# Fitting a nanobody to an EthD domain

How does a binder cover greasy side chains when charged ones lie right beside them? This site on an EthD domain-containing protein mixes both kinds across helices, strands and loops. Burying a nonpolar surface is generally favorable, but taking water away from a charge is costly unless a partner replaces it.

Target sequence: MVFRVYLLAVKAPGISLEEFKDQWDHHHVNMLKEIAGDAYPQNHYHRYPTQAKGPADTKYDGIGYLEFKDKAAFLKLREITETPENKTRLEAHDKTFLDVDKIQMCIVDEGQ

Starting nanobody: QLQLVESGGGLVQPGGSLRLSCAASGFYFDVYDMAWVRQPHGKGLEYIATISAHSGNTWYSDSVKGRFTISRDNAKNTLYLQMNSLKPEDTAMYYCARLKLWRGSPRIDYKGQGTQVTVSS

Here is the predicted structure of the unmutated complex.
């Protein structure tokens, strides 16, 4: 069963939206590809909301999507990214472009 | 429905032992890092132990290191805390907590209702 994960991200304070996109689309993706190797998601992309409507106050600057063939594939990526060396690299880069207090990772079910 | 249900608390004498359990449901338990946290009456929340989703990595606060052991059984969706050599200072409400699916310092995503542990003579 396909395993789908969304990331809801707020950019770090004091950086531009263009810097946020560049860091996430290029530098972070390249680092994740290097770290993950064959465990890299089968489908991975980002979307950047330009407008949001509704009563909620929360505004996300970016939405990430990662798709895996099954839960075991996601857990393999997680095992690799959570080694002490890889976790340190990823955390250090995250702080340069993400508000790390506001990131959410959501596992989703199928809907219409 | 996301649920974390703690059990195993009670009254115990100093030097005694208790084993806490936390039954998890409504989410993929084996994907999340988990924690035990406690709150002594009238005081703030204290992280006492964490355990990774799969790697077996654990962390303990200095106040419990060597006396408490966190463990998990991913097949049973259950988190455990073995508490040995209990002291009156361990008296608190103990909570099972799910940590956010994000790397970095642990942050509570969801906390159960808790189970009371009382250590007195």
């Amino acid at each position: 069963m396909v395993f789908r994960v969304y990331l809801l991200a707020v950019k770090a304070p004091g950086i531009s939206l263009e810097e946020f996109k560049d860091q996430w689309d290029h530098h972070h993706v390249n680092m994740l590809k290097e770290i993950a190797g064959d465990a890299y998601p089968q489908n991975h992309y980002h979307r950047y909301p330009t407008q949001a409507k509704g009563p909620a106050d929360t505004k996300y600057d970016g939405i990430g999507y990662l798709e895996f063939k099954d839960k075991a594939a996601f857990l393999k990526l997680r095992e690799i990214t959570e080694t002490p060396e890889n976790k340190t690299r990823l955390e250090a880069h995250d702080k340069t472009f993400l508000d790390v207090d506001k990131i959410q990772m959501c596992i989703v079910d199928e809907g219409q | 429905q996301l649920q974390l249900v703690e059990s195993g608390g009670g009254l115990v004498q100093p030097g005694g032992s208790l084993r806490l359990s936390c039954a998890a449901s409504g989410f993929y338990f084996d994907v999340y890092d988990m924690a035990w946290v406690r709150q002594p009456h009238g005081k703030g929340l204290e992280y006492i132990a964490t355990i990774s989703a799969h790697s077996g990595n654990t962390w303990y606060s200095d106040s419990v290191k060597g006396r408490f052991t966190i463990s998990r059984d991913n097949a049973k969706n259950t988190l455990y805390l073995q508490m040995n050599s209990l002291k009156p200072e361990d008296t608190a409400m103990y909570y099972c907590a799910r940590l956010k699916l994000w790397r970095g310092s642990p942050r509570i995503d969801y906390k159960g209702q808790g189970t009371q542990v009382t250590v007195s003579s």

All structures, and all judgments of whether binding rises, falls or holds, are computed rather than measured. Numbering is sequential along each chain and follows no antibody scheme. Mutations are always in the binder and are made on the working design, the best so far.

## Around the target's Lys71 and Ile107

Y28E+V31W changes two residues that rest against the target's Lys71 and Ile107, with Tyr28 also touching its Phe3 and Val31 its Phe74. Following these mutations, the complex is predicted to be far less stable. No reliable binding geometry emerges; lost aromatic packing and crowding are both plausible causes.

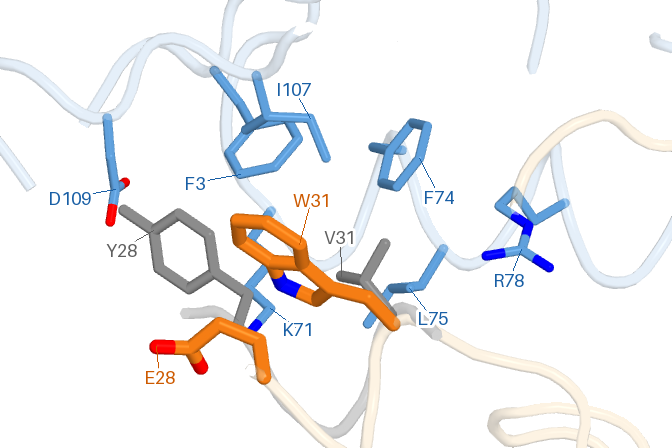
Y28E+V31W near target Phe3, Lys71 and Ile107, with old side chains gray, new ones orange and target residues blue. Only one of the repeated predictions is pictured each time, with dashes for its possible hydrogen bonds; only those that persist from model to model count as bonds in the text.

Y28R+D30N replaces the same tyrosine along with Asp30, which forms a salt bridge to target Lys71. One would expect this variant to bind far more weakly than the working design. Its placement is uncertain, but removing a negative charge and adding a positive one probably suits that lysine poorly.

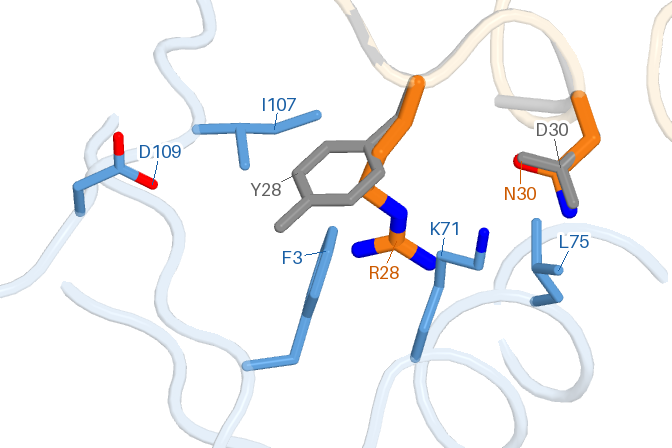
Y28R+D30N, laid onto the earlier pose, near target Phe3 and Lys71.

D30Y+H54E alters that salt-bridging aspartate and His54, which lies against target Leu75. Probably, the pair leaves the binder binding much less tightly. New contacts cannot be assigned, though tyrosine lacks aspartate's charge and glutamate may be a poor neighbor for leucine.

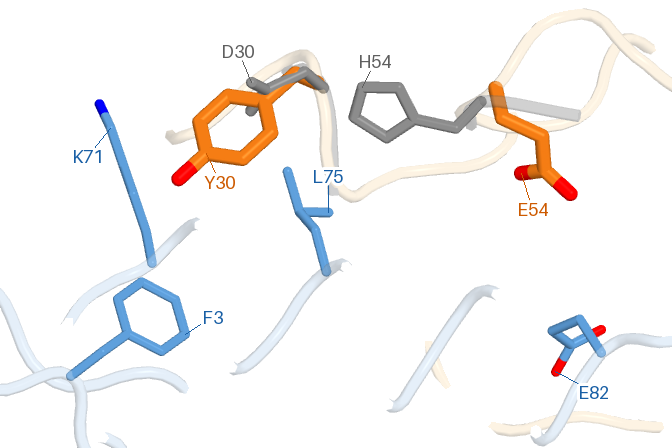
D30Y+H54E with target Lys71 and Leu75.

D33E+L101F lengthens Asp33, which pairs with target Arg78 near the like-charged Glu82, and enlarges Leu101, which touches target Met105 and Ile107. Owing to these mutations, the modelled complex weakens greatly. With no dependable structure, one can only suspect that the larger side chains fit badly.

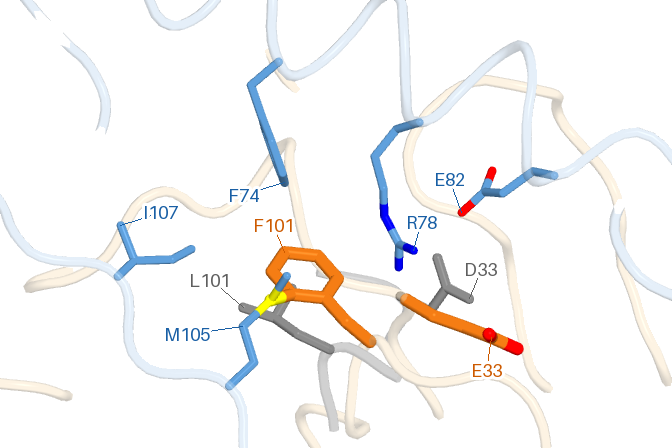
D33E+L101F with target Arg78, Glu82, Met105 and Ile107.

V31D+W102Y changes Val31, beside target Phe74, and Trp102, which contacts target Leu7, Leu98, Ile103 and Met105. Following this change, the predicted complex is much less stable. The binder finds no clear position, perhaps because aspartate brings a charge into valine's largely nonpolar surroundings.

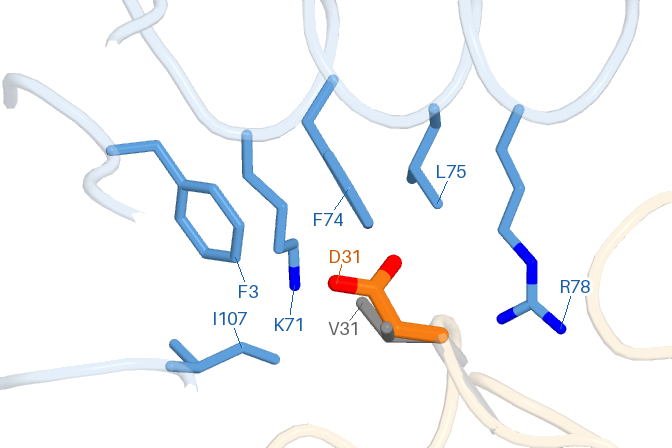
V31D, laid onto the earlier pose, near target Phe74 and Ile107.

D30K+V31Q replaces two neighbors of target Lys71, the aspartate that pairs with it and the valine that leans on it. One would expect far weaker binding than with the working design. The geometry is unresolved, but charge repulsion and a polar amide in a greasy spot could both contribute.

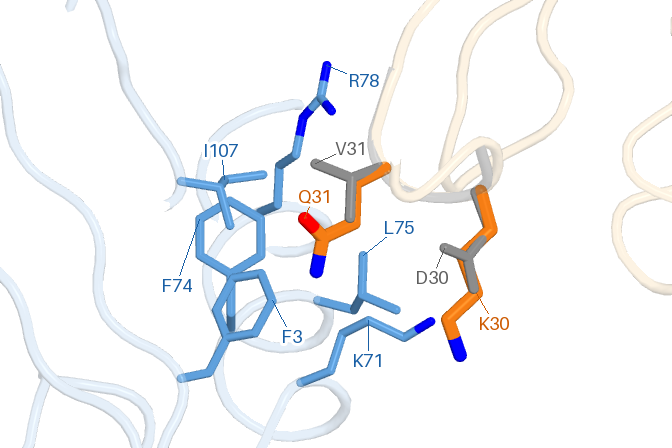
D30K+V31Q, laid onto the earlier pose, near target Lys71 and Phe74.

## The Met105 strand and the neighboring helix

A53D+L101E puts acids in place of Ala53, which grazes target Arg78, and Leu101, which covers target Met105 and Ile107. This probably leaves the binder holding less tightly. No trustworthy arrangement results, and glutamate seems ill suited to those nonpolar side chains.

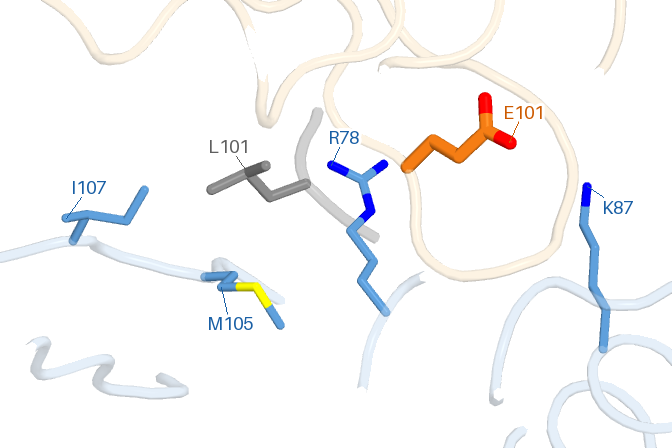
L101E, laid onto the earlier pose, near target Met105 and Ile107.

H54Q+K100Q, still made on the starting sequence, changes His54, against target Leu75, and Lys100, which has no lasting target contact. Owing to this pair, the complex is predicted to strengthen greatly, and the variant becomes the working design. Gln54 keeps the leucine contact, while Gln100 lies against target Gln104 and hydrogen-bonds to the backbone of target Met105. Binder Tyr32 gains contact with target Ile107 and a hydrogen bond to target Glu110, and binder Arg107 bonds to the backbone of target Asp101. A neutral amide engaging the strand plausibly explains the gain, although neither mutation is tested alone.

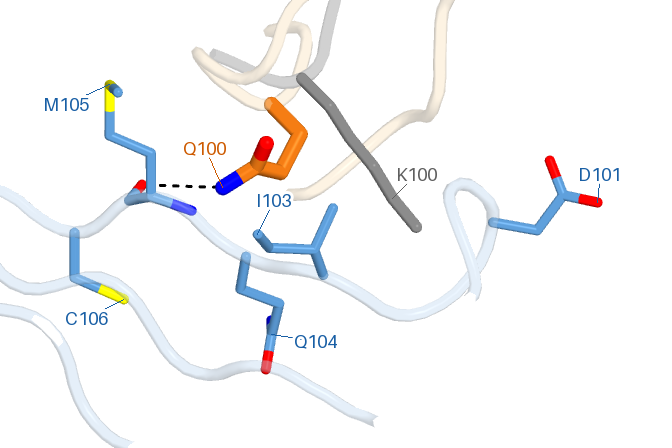
K100Q with target Gln104 and Met105.

V31Y+L101V enlarges Val31 and shrinks Leu101, both of which touch target Ile107. Following the exchange, the computed complex is far less stable than the new working design. Its contacts are uncertain; tyrosine may be too bulky and valine too short.

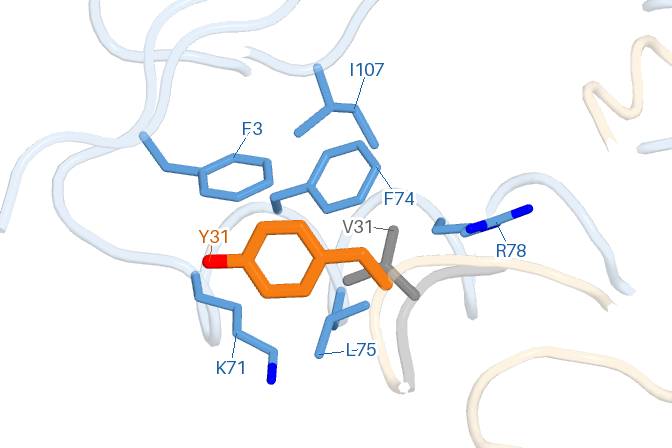
V31Y with target Lys71, Phe74 and Ile107.

D30E+N57D changes Asp30, the partner of target Lys71, and Asn57, which has no consistent partner. One would expect this variant to bind much more weakly. Yet Glu30 keeps the salt bridge and Asp57 remains unengaged, so the contacts do not explain the loss.

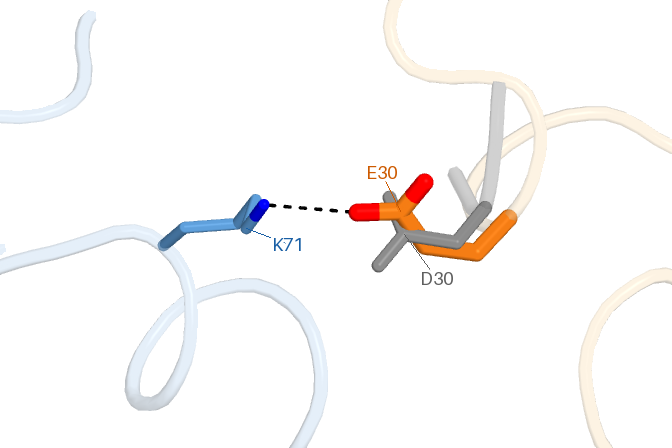
D30E with target Lys71.

Y28S+D30T replaces that aspartate and Tyr28, which now touches target Glu110 as well as Phe3, Lys71 and Ile107. Probably, it leaves the binder attached far less tightly. No convincing placement appears, and these small hydroxyl side chains presumably replace neither the broad ring nor the charge.

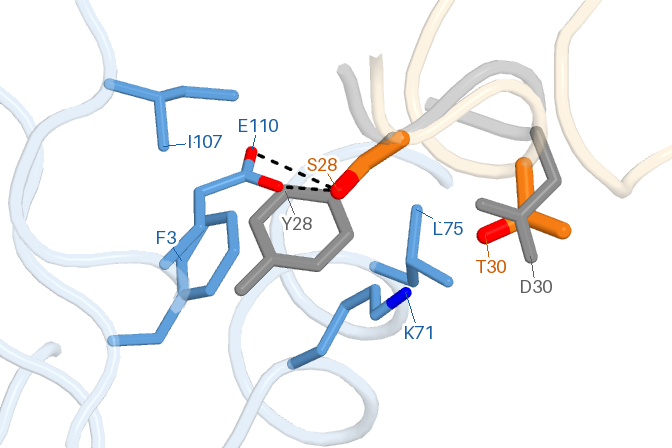
Y28S+D30T with target Phe3, Lys71, Ile107 and Glu110.

V31I+Q100G adds a carbon to Val31, beside target Phe74, and removes the Gln100 side chain from target Gln104 and Met105. Owing to these mutations, the modelled complex weakens. Ile31 keeps valine's contacts and adds target Leu75, whereas Gly100 lets go of the strand and binder Tyr32 loses target Ile107. The missing glutamine is the likelier cause.

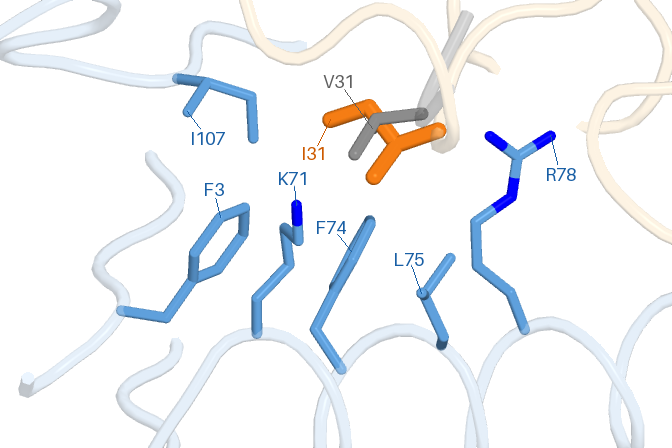
V31I with target Phe74, Leu75 and Ile107.

G26Y+Q100Y changes Gly26, which only brushes target Glu110, and the same strand-binding glutamine. Following this pair, the complex is predicted to be less stable. Tyr26 stays peripheral, and Tyr100 trades glutamine's contacts for a hydrogen bond to the backbone of target Ile103, apparently a poor exchange.

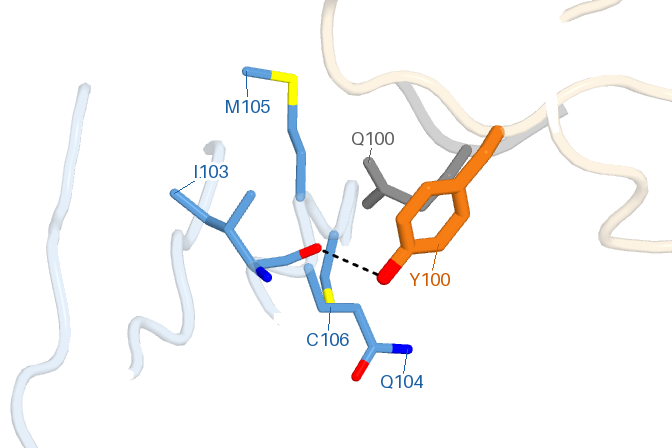
Q100Y with target Ile103, Gln104 and Met105.

## The target's loops and the rim of the site

L101W+W102L swaps adjacent residues: Leu101, on target Met105 and Ile107, and Trp102, among target Leu7, Leu98, Ile103 and Met105. One would expect weaker binding than with the working design. Trp101 merely skims target Arg78 and Lys87, and Leu102 retains only target Ile103. The composition is unchanged, suggesting that the placement of nonpolar bulk matters.

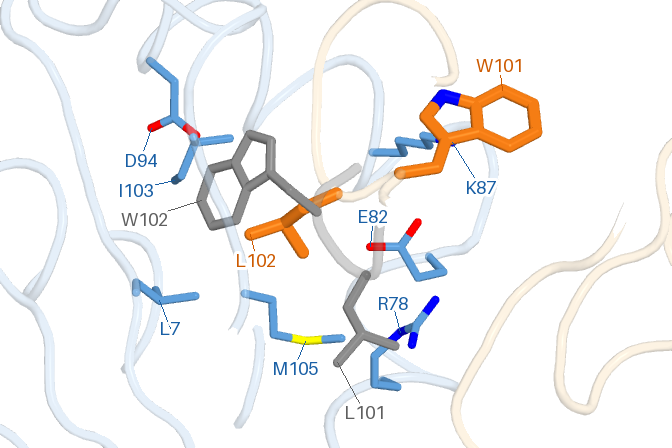
L101W+W102L with target Arg78, Ile103, Met105 and Ile107.

F27G+Y32M removes two rings that touch target Glu110; Tyr32 also hydrogen-bonds to it and contacts target Ile107. This probably leaves the binder with a much looser hold. Neither replacement engages the target steadily, and binder Tyr28 and Val31 lose contacts too, so the rings may help shape their whole loop.

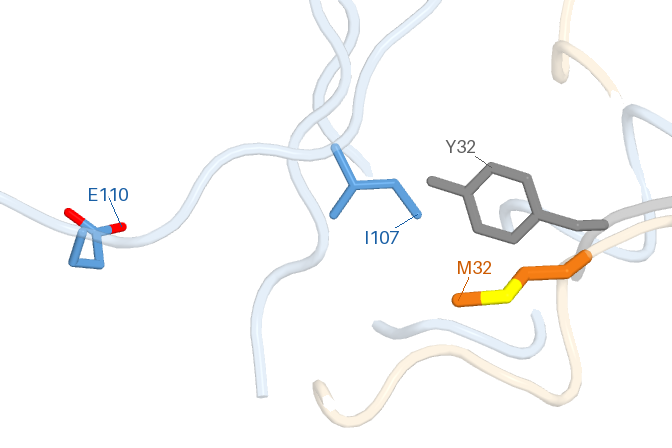
Y32M with target Ile107 and Glu110.

G26H+V31W changes Gly26, at the fringe near target Glu110, and Val31, set among target Lys71, Phe74 and Ile107. Owing to these mutations, the predicted complex weakens sharply. The binder cannot be placed reliably, as in the earlier design containing Trp31, which points to crowding there.

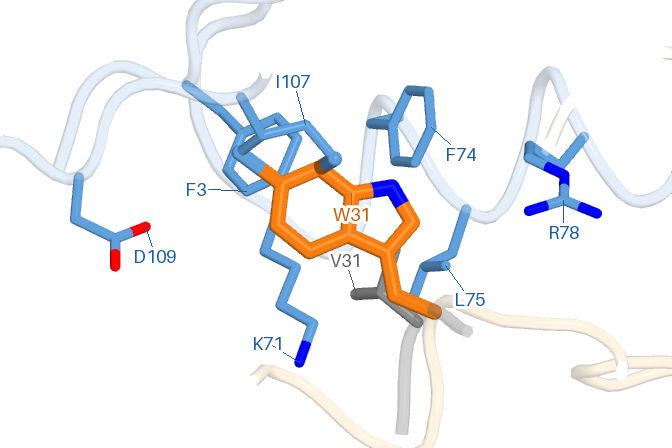
V31W with target Lys71, Phe74 and Ile107.

G26N+W102Y alters that fringe glycine and Trp102, with its nonpolar contacts around target Ile103. Following these mutations, the computed complex is more stable, and both are carried into the working design. Asn26 hardly reaches the target, while Tyr102 hydrogen-bonds to target Asp94 and rests on target Val100 and Ile103. Binder Arg103 leaves target Leu90 and Glu91 and pairs with target Glu82, despite approaching the target's like-charged Arg78. A ring tipped with a hydroxyl may suit this mixed surface, though the credit cannot be separated from Asn26. The result also suggests that Asp31 is the main liability in V31D+W102Y.

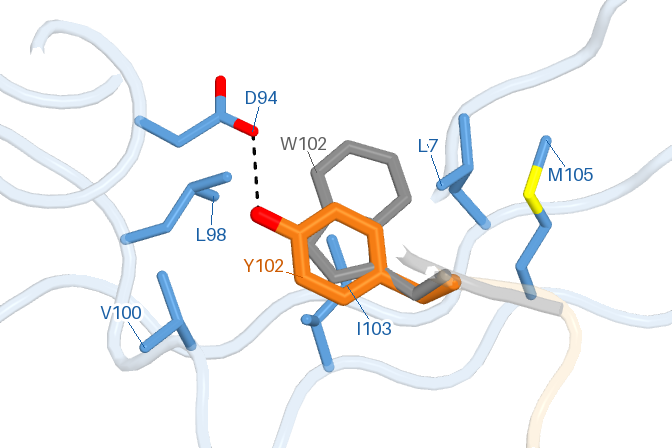
W102Y with target Asp94, Val100 and Ile103.

D30E+S55E changes Asp30, paired with target Lys71, and Ser55, now hydrogen-bonded to target Glu82. One would expect this variant to bind far more weakly than the working design. Glu30 preserves the salt bridge, but Glu55 loses the hydrogen bond and may be repelled by the target's glutamate. Both designs containing D30E fare badly, so its extra length may also carry a cost.

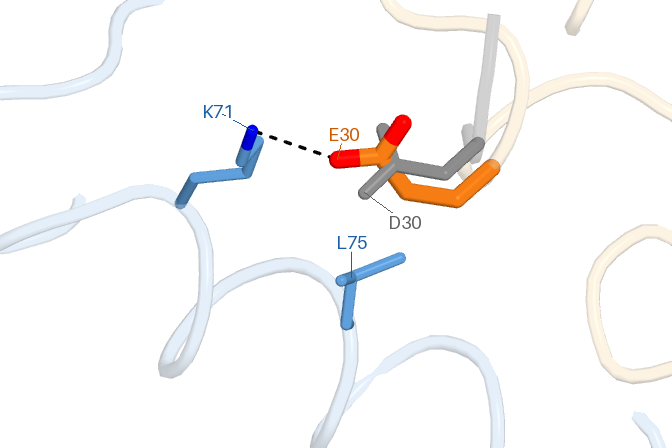
D30E with target Lys71 and Leu75.

## The interface as a whole

The best design overall carries G26N+H54Q+K100Q+W102Y and is predicted to bind far better than the start, with a confidently modelled interface.

Final sequence: QLQLVESGGGLVQPGGSLRLSCAASNFYFDVYDMAWVRQPHGKGLEYIATISAQSGNTWYSDSVKGRFTISRDNAKNTLYLQMNSLKPEDTAMYYCARLQLYRGSPRIDYKGQGTQVTVSS

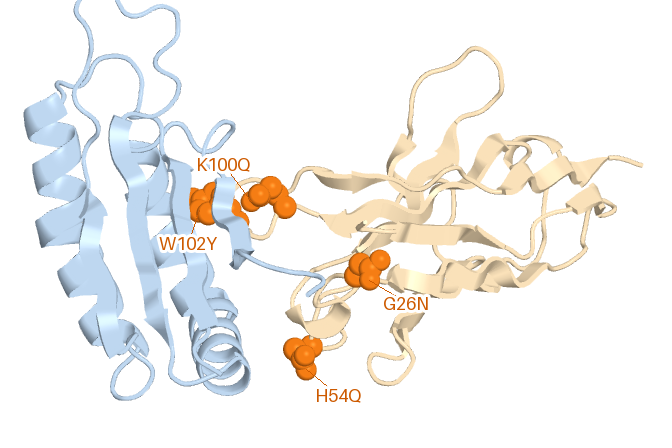
The whole final complex, with the target pale blue, the binder pale orange and side chains that differ from the start as orange spheres.

Because the mutations come in pairs, preferences at single positions remain inferences. Around the target's Lys71 and Ile107, the predictions favor a binder with aromatic Tyr28, short acidic Asp30 and compact nonpolar Val31, supported by the rings of its Phe27 and Tyr32. Along the target's Met105 strand, they favor binder Gln100 for a hydrogen bond to the backbone and Leu101 for nonpolar cover, followed by Tyr102 reaching target Asp94. At the rim, the binder's neutral Gln54 and Ser55 meet target Leu75 and Glu82, respectively.

The predictions disfavor large rings or polar groups at binder position 31, replacements for Tyr28 or Asp30, and acids at positions 55 and 101. Overall, they favor closely fitted nonpolar contacts bordered by polar groups that each have a suitable partner.